The starting design is a 69-residue minibinder that lays two helices against a bacterial methylmalonyl-CoA epimerase. All structures here are predicted, and each effect comes from comparing computed interfaces, with nothing measured.

Target sequence: MKVKRIEHVAIAVKSMAKAREIFEHKLGLTFEYEEHLPQYNTKLAMFPVGESYIELLESDRADTETSKWIAENGEGLFHICLEVEDIEAALAELKAKGIKLVDEKPRLGHANSRIAFLDPQSTNNVVIELVELPPGAEGHAAAR

Starting binder sequence: SEEEEEEEEEAAMEQAAENLAVRLVKILNNPESTAKSFENFFASVLFLARMFDFEEVLSLIIEDVAARQ

The two are predicted to dock like this:
């Protein structure tokens, strides 16, 4: 498996509006797009920085992964996302190498991508997401 | 649970199909669209067919596009 880049760094926040005041208006990050993932009850906003995004994550419900993470850790750096060419091959290779998987198979992610989370116990307590982006212009923001 | 997982998968498939339907409508309505735009669209459908049933995704896309016209 080959990691192509850091696709995004995710920051869990309680209020998207308050976080964007800081990251967009005070820090001067350029807003590119937002997306609601109703299957996860989660809203995201993407801000390109170099070859990567800063991803702000806000959840509508207390029982989501993002809300549970905030309840335990507070707002802040949540996970890093690594882009790979073939996520199914990457998961099979990592599992064979002894990396524990949270997601045994890919699921739908941002921008119609395919994502999977690794178990942070296998990765020095860093929450790692893998992403395979759809071909061509469909992953356009991240592929630009 | 298995029942919750199935509901999440169905909701994800419907969301993915809606996203593609919106994109297809934009391609169809943009006179500057090229063969490349359509190739990328179809490649994206095949990309999702690795997670979802191809015929179901395609049917949802077609129904959603028709509803938007």

On the binder's first helix, A12, Q15 and A16 lie against a surface formed by target P38, Q39 and L108. Binder N19 hydrogen-bonds to target N112, while binder E9 and R23 form salt bridges with target K105 and E138, respectively. The second helix presents A43, S44, F47, R50 and M51 to the target strands carrying R107, R114 and E132 and to the loop that begins at L133. Each variant is made from, and compared with, the working design, meaning the best one up to that point.

With F47N, on the second helix, predicted binding is sharply reduced. The phenylalanine lies across target S113, R114 and the stretch from E132 to P135, whereas the asparagine variant cannot be placed on the target with confidence. A small polar amide is probably a poor substitute for a broad ring resting on prolines and the aliphatic parts of charged side chains. F47 stays.

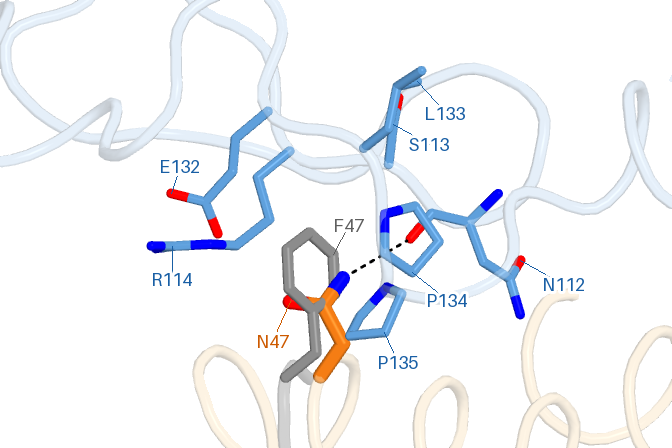
F47N is shown with target S113, R114 and E132 to P135, with the old side chain in gray, the new one in orange and target residues in blue. The close-ups each come from a single predicted structure, whose polar contacts are dashed; the text goes by what most predictions agree on, which may be fewer bonds.

L20I, on the first helix, is expected to hurt. Leucine and isoleucine both only graze target N112, so the contacts do not explain the loss. Isoleucine branches closer to the backbone, which may suit the helix or the binder's own packing less well. The leucine is kept.

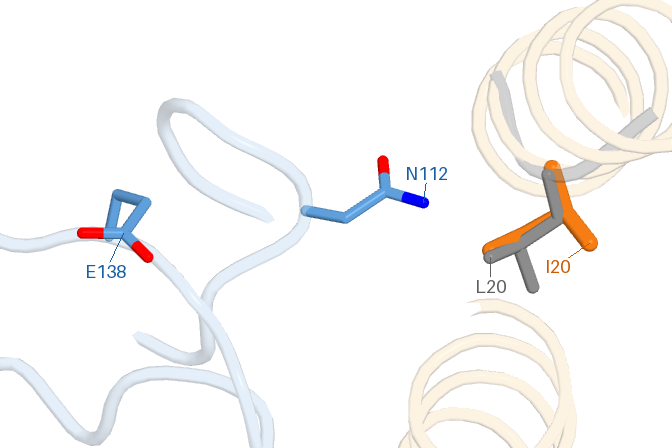
L20I is shown with target N112 and E138.

Predicted affinity decreases with M51Y. Like methionine, tyrosine at this second-helix position rests on target R107, L108 and R114, but the surrounding interface shifts. Binder A11 gains contact with target P38, and binder N19 and R23 gain hydrogen bonds to target E35 and the P135 backbone. Meanwhile, binder A12 and A16 leave target L108, and binder F47 leaves target L133. The rigid ring seems to fit only at the expense of close packing elsewhere, and the edit is dropped.

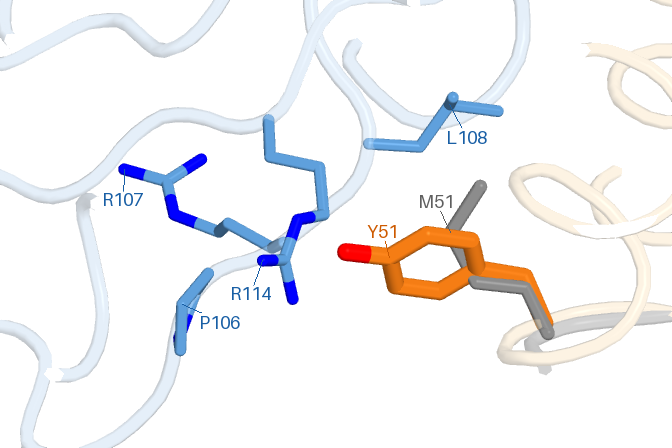
M51Y is shown with target P106, R107, L108 and R114, with the old binder laid onto the new pose.

A16S is expected to hurt badly. This first-helix alanine touches target L108, and its backbone hydrogen-bonds to target N112. With serine, no reliable pose emerges. The edit adds only a hydroxyl, which suggests that the spot is too tight or too nonpolar for a group that needs a hydrogen-bonding partner. Alanine remains.

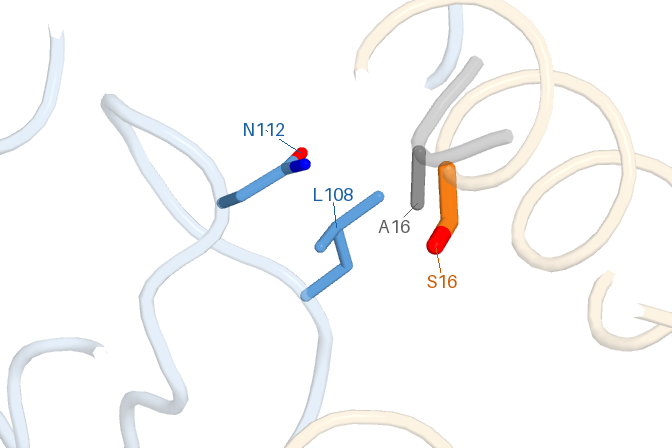
A16S is shown with target L108 and N112.

F47I brings a large decrease in predicted affinity. The phenylalanine's packing from target S113 across to P135 gives way to a complex with no dependable arrangement. Since isoleucine is also hydrophobic, the site appears to need more than that, perhaps the reach and flat face of the ring. The working design is unchanged.

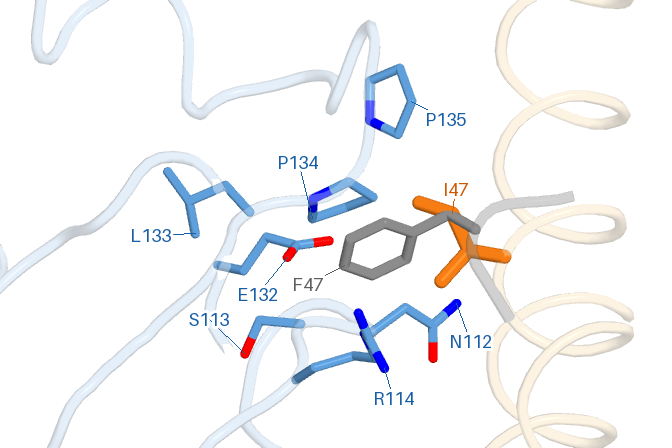
F47I is shown with target S113, R114 and E132 to P135.

For A12L/F47N, predicted binding is greatly reduced. In the working design, A12 on the first helix sits against target Q39 and L108, and F47 covers the patch beside target R114. The variant has no trustworthy pose. F47N has this effect alone, so the result says little about leucine at position 12. Neither edit is kept.

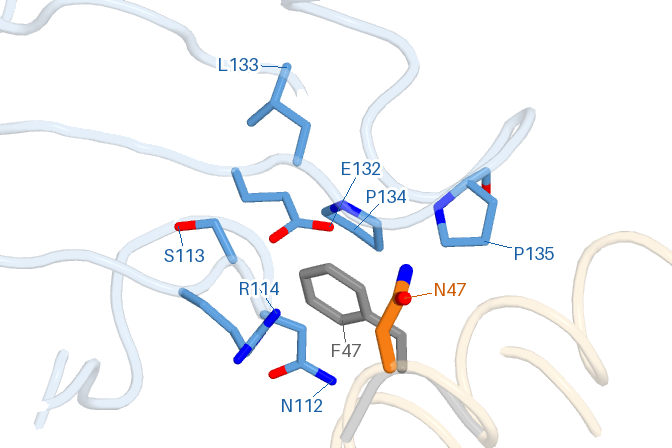
F47N is shown with target S113, R114 and E132 to P135, with the variant laid onto the earlier design's pose.

With F47M, predicted affinity decreases. Methionine still reaches target S113, R114, L133 and P134, but it misses E132 and P135. Elsewhere, binder R50 loses its salt bridge to target D86, binder N40 meets target P135 and G136, and binder R23 hydrogen-bonds to the P135 backbone. A long nonpolar chain apparently preserves the pose better than asparagine or isoleucine does, while covering less than the ring. Phenylalanine is retained.

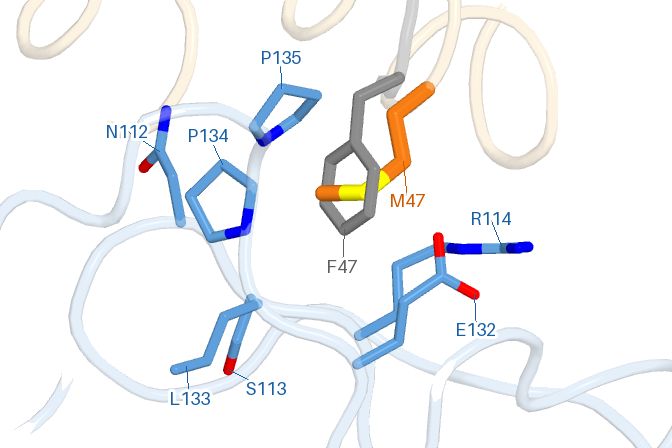
F47M is shown with target S113, R114 and E132 to P135.

With S44Q, on the second helix, predicted binding is improved. Serine hydrogen-bonds to target E138, whereas glutamine hydrogen-bonds to the backbone of target P135 and also lies against that proline. A proline's backbone can only accept a hydrogen bond, and the glutamine amide can donate one. Combining that bond with packing plausibly accounts for the gain. Q44 enters the working design.

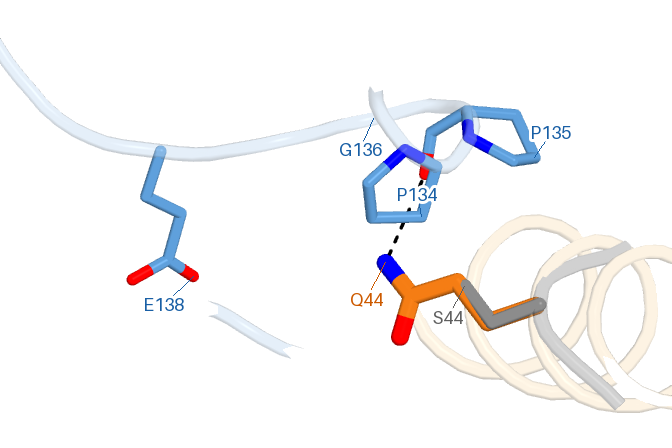
S44Q is shown with target P134, P135, G136 and E138.

A43L/F47L lowers predicted affinity steeply. These positions, a turn apart on the second helix, both touch target P135 in the working design, and the variant's position on the target is uncertain. Loss of the ring is the likelier cause, given the other replacements of F47, but this pair does not separate the two effects. Both edits are discarded.

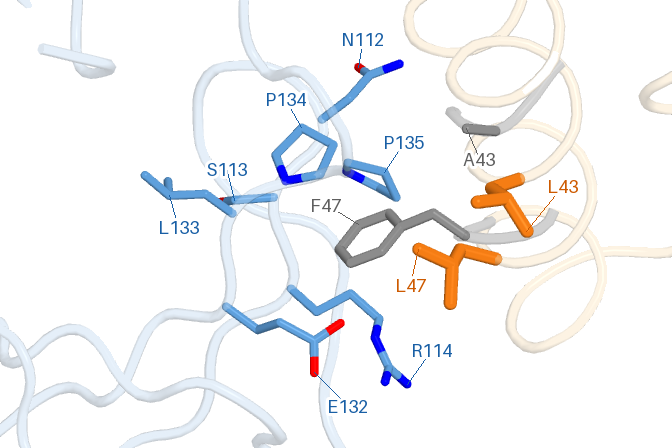
A43L/F47L is shown with target S113, R114 and E132 to P135.

Predicted binding is reduced by Q44E. Glutamate touches target P134 but loses both the hydrogen bond and the packing at P135. It has nearly the shape of glutamine, yet its carboxylate cannot donate to a backbone carbonyl, and it brings negative charge toward a loop that contains target E138. Either could explain the loss, and Q44 stays.

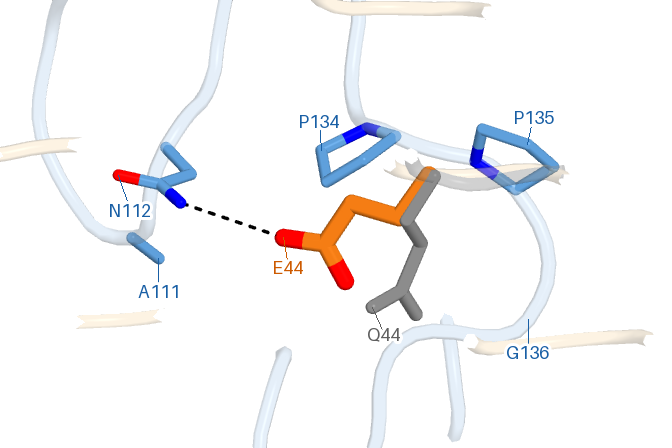
Q44E is shown with target P134, P135 and G136.

R50I is expected to hurt. This second-helix arginine forms salt bridges with target D86, E88 and E132, while lying against target R114 despite their like charges. Isoleucine keeps only the contact with R114. A short, uncharged side chain probably suits this acidic neighborhood less well than a long, positive one, even though it removes the repulsion. The edit is not adopted.

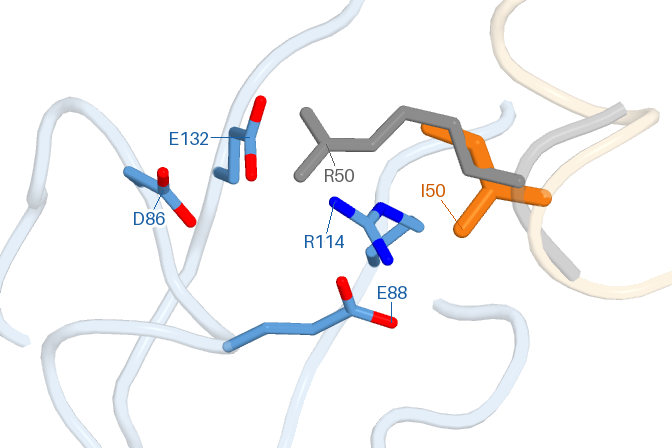
R50I is shown with target D86, E88, R114 and E132.

Q15H, on the first helix, is expected to help. Glutamine rests on target P38, and histidine keeps that contact while also touching and hydrogen-bonding to target E35. Binder A11 now meets target Q39, and binder F52 meets target L108. The imidazole seems well matched to this site, offering a flat face for packing and a donor for the carboxylate. H15 joins Q44 in the working design.

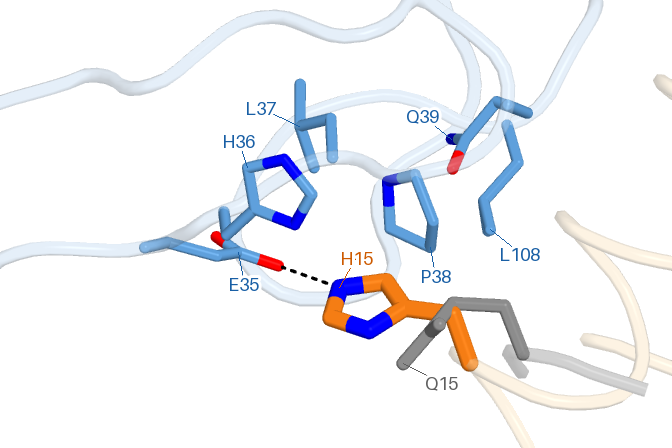
Q15H is shown with target E35, H36, L37, P38, Q39 and L108.

With A43L, predicted binding is essentially unchanged. Leucine touches target P135 just as alanine does and finds no other partner, so there appears to be room here but little to gain. This also points to F47L as the damaging part of the earlier pair, although the working design has changed since then. A43 is kept.

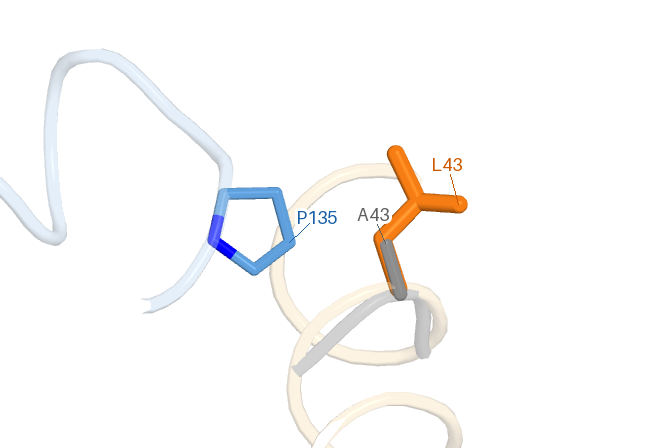
A43L is shown with target P135.

N19R leaves predicted affinity about the same. On the first helix, asparagine touches and hydrogen-bonds to target N112. Arginine gives up that bond, lies along target E35, A111 and N112, and forms a salt bridge with E35. The new interactions may simply offset the lost one, as an exposed salt bridge often adds little. The working design retains N19.

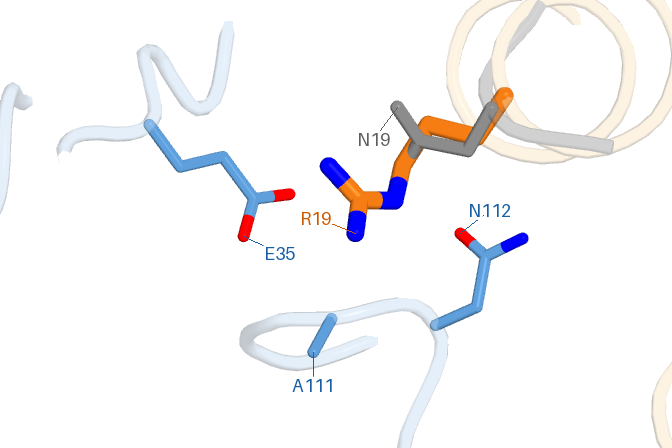
N19R is shown with target E35, A111 and N112.

With M51H, predicted binding is reduced. Methionine packs against target R107, L108 and R114, whereas histidine only brushes these residues and P106. The shorter, more polar ring seems unable to fill the space. Taken with the tyrosine result, this suggests a preference for a flexible nonpolar chain, and M51 remains.

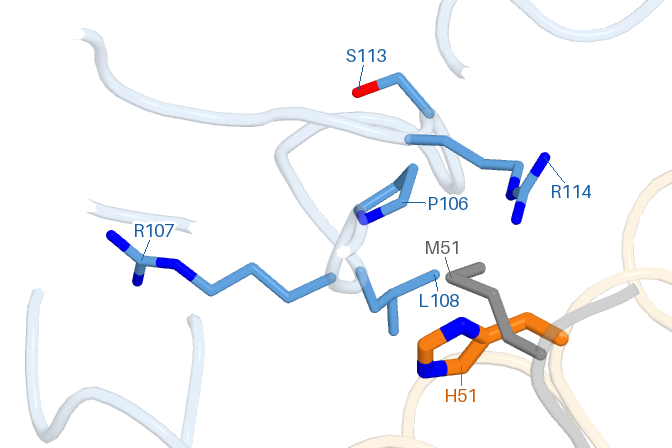
M51H is shown with target P106, R107, L108 and R114.

A11S, on the first helix, is expected to make little difference. Serine preserves the alanine's contact with target Q39 and adds a hydrogen bond to that residue's backbone. Such a bond may do little more than replace those that both groups would make with water. The edit is left out.

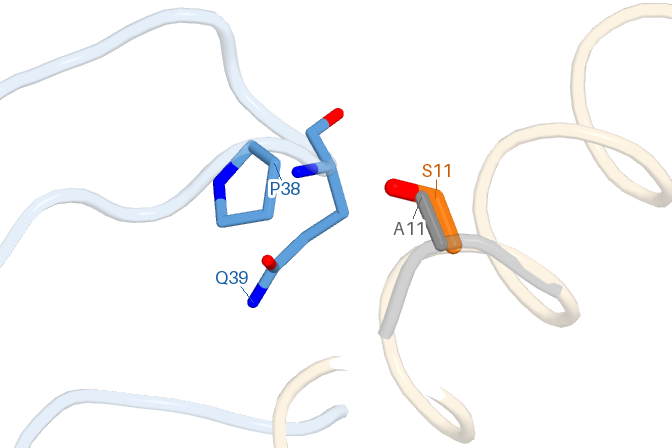
A11S is shown with target P38 and Q39.

Predicted affinity decreases markedly with A12Y. Tyrosine keeps the alanine's contacts with target Q39 and L108 and extends to target Y40. However, binder A11 loses contact with target Q39, and binder F52 with target L108. The bulky ring may act as a wedge where alanine lets the helix lie close. A12 stays.

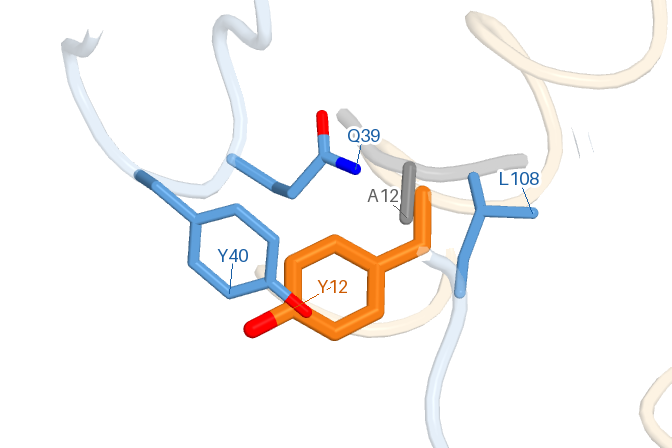
A12Y is shown with target Q39, Y40 and L108.

For L48I/R50K, both on the second helix, predicted binding is improved. Isoleucine rests on target N112 as leucine does. Lysine remains against the like-charged target R114, without the salt bridges that arginine makes to target E88 and E132 in the working design. Target L108 gains contact with binder H15 and loses it with binder F52. These contacts do not readily explain the gain, and neither edit can be credited alone. Unlike isoleucine at position 50, lysine keeps a positive charge near the acidic residues, which may matter even without direct pairing. Both edits are carried forward.

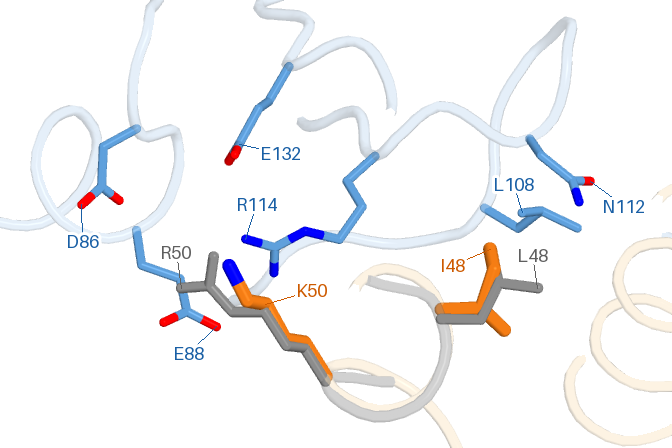
L48I/R50K is shown with target D86, E88, L108, N112, R114 and E132.

The best design overall is therefore Q15H/S44Q/L48I/R50K. Its predicted binding is greatly improved over the start, and its interface is modelled with confidence, including a further hydrogen bond from binder H15 to the backbone of target H36.

Final binder sequence: SEEEEEEEEEAAMEHAAENLAVRLVKILNNPESTAKSFENFFAQVLFIAKMFDFEEVLSLIIEDVAARQ

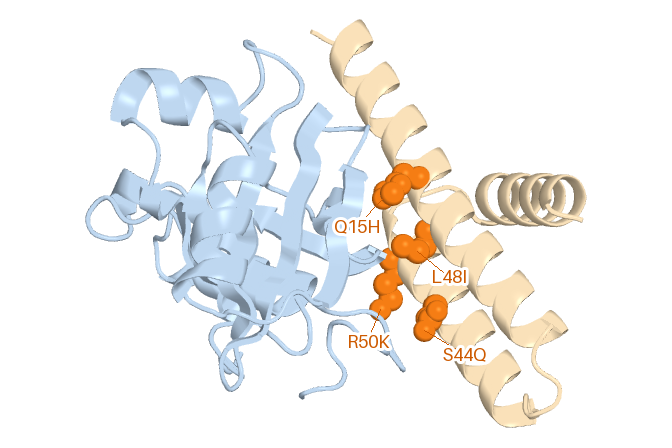
The final complex is shown with the target in pale blue, the binder in pale orange and the side chains that differ from the start as orange spheres.

Against this target, the predictions favor a binder built around phenylalanine at position 47, spanning target S113, R114 and E132 to P135, with a flexible methionine at 51 against target R107, L108 and R114. They favor alanines at 12 and 16, where the first helix passes close to target L108, and leucine over isoleucine at 20. Polar groups do best where they both pack and donate a hydrogen bond, as binder H15 does at target E35 and binder Q44 at target P135. Position 50 appears to prefer a long, positive side chain, with lysine favored in the one pairing tried, alongside isoleucine at 48. Positions 11, 19 and 43 tolerate the replacements tried but gain nothing from them. The changes that the predictions argue against are loss of the ring at 47, a hydroxyl at 16, a bulky aromatic at 12, a ring at 51, a negative charge at 44 and a short hydrophobic side chain at 50.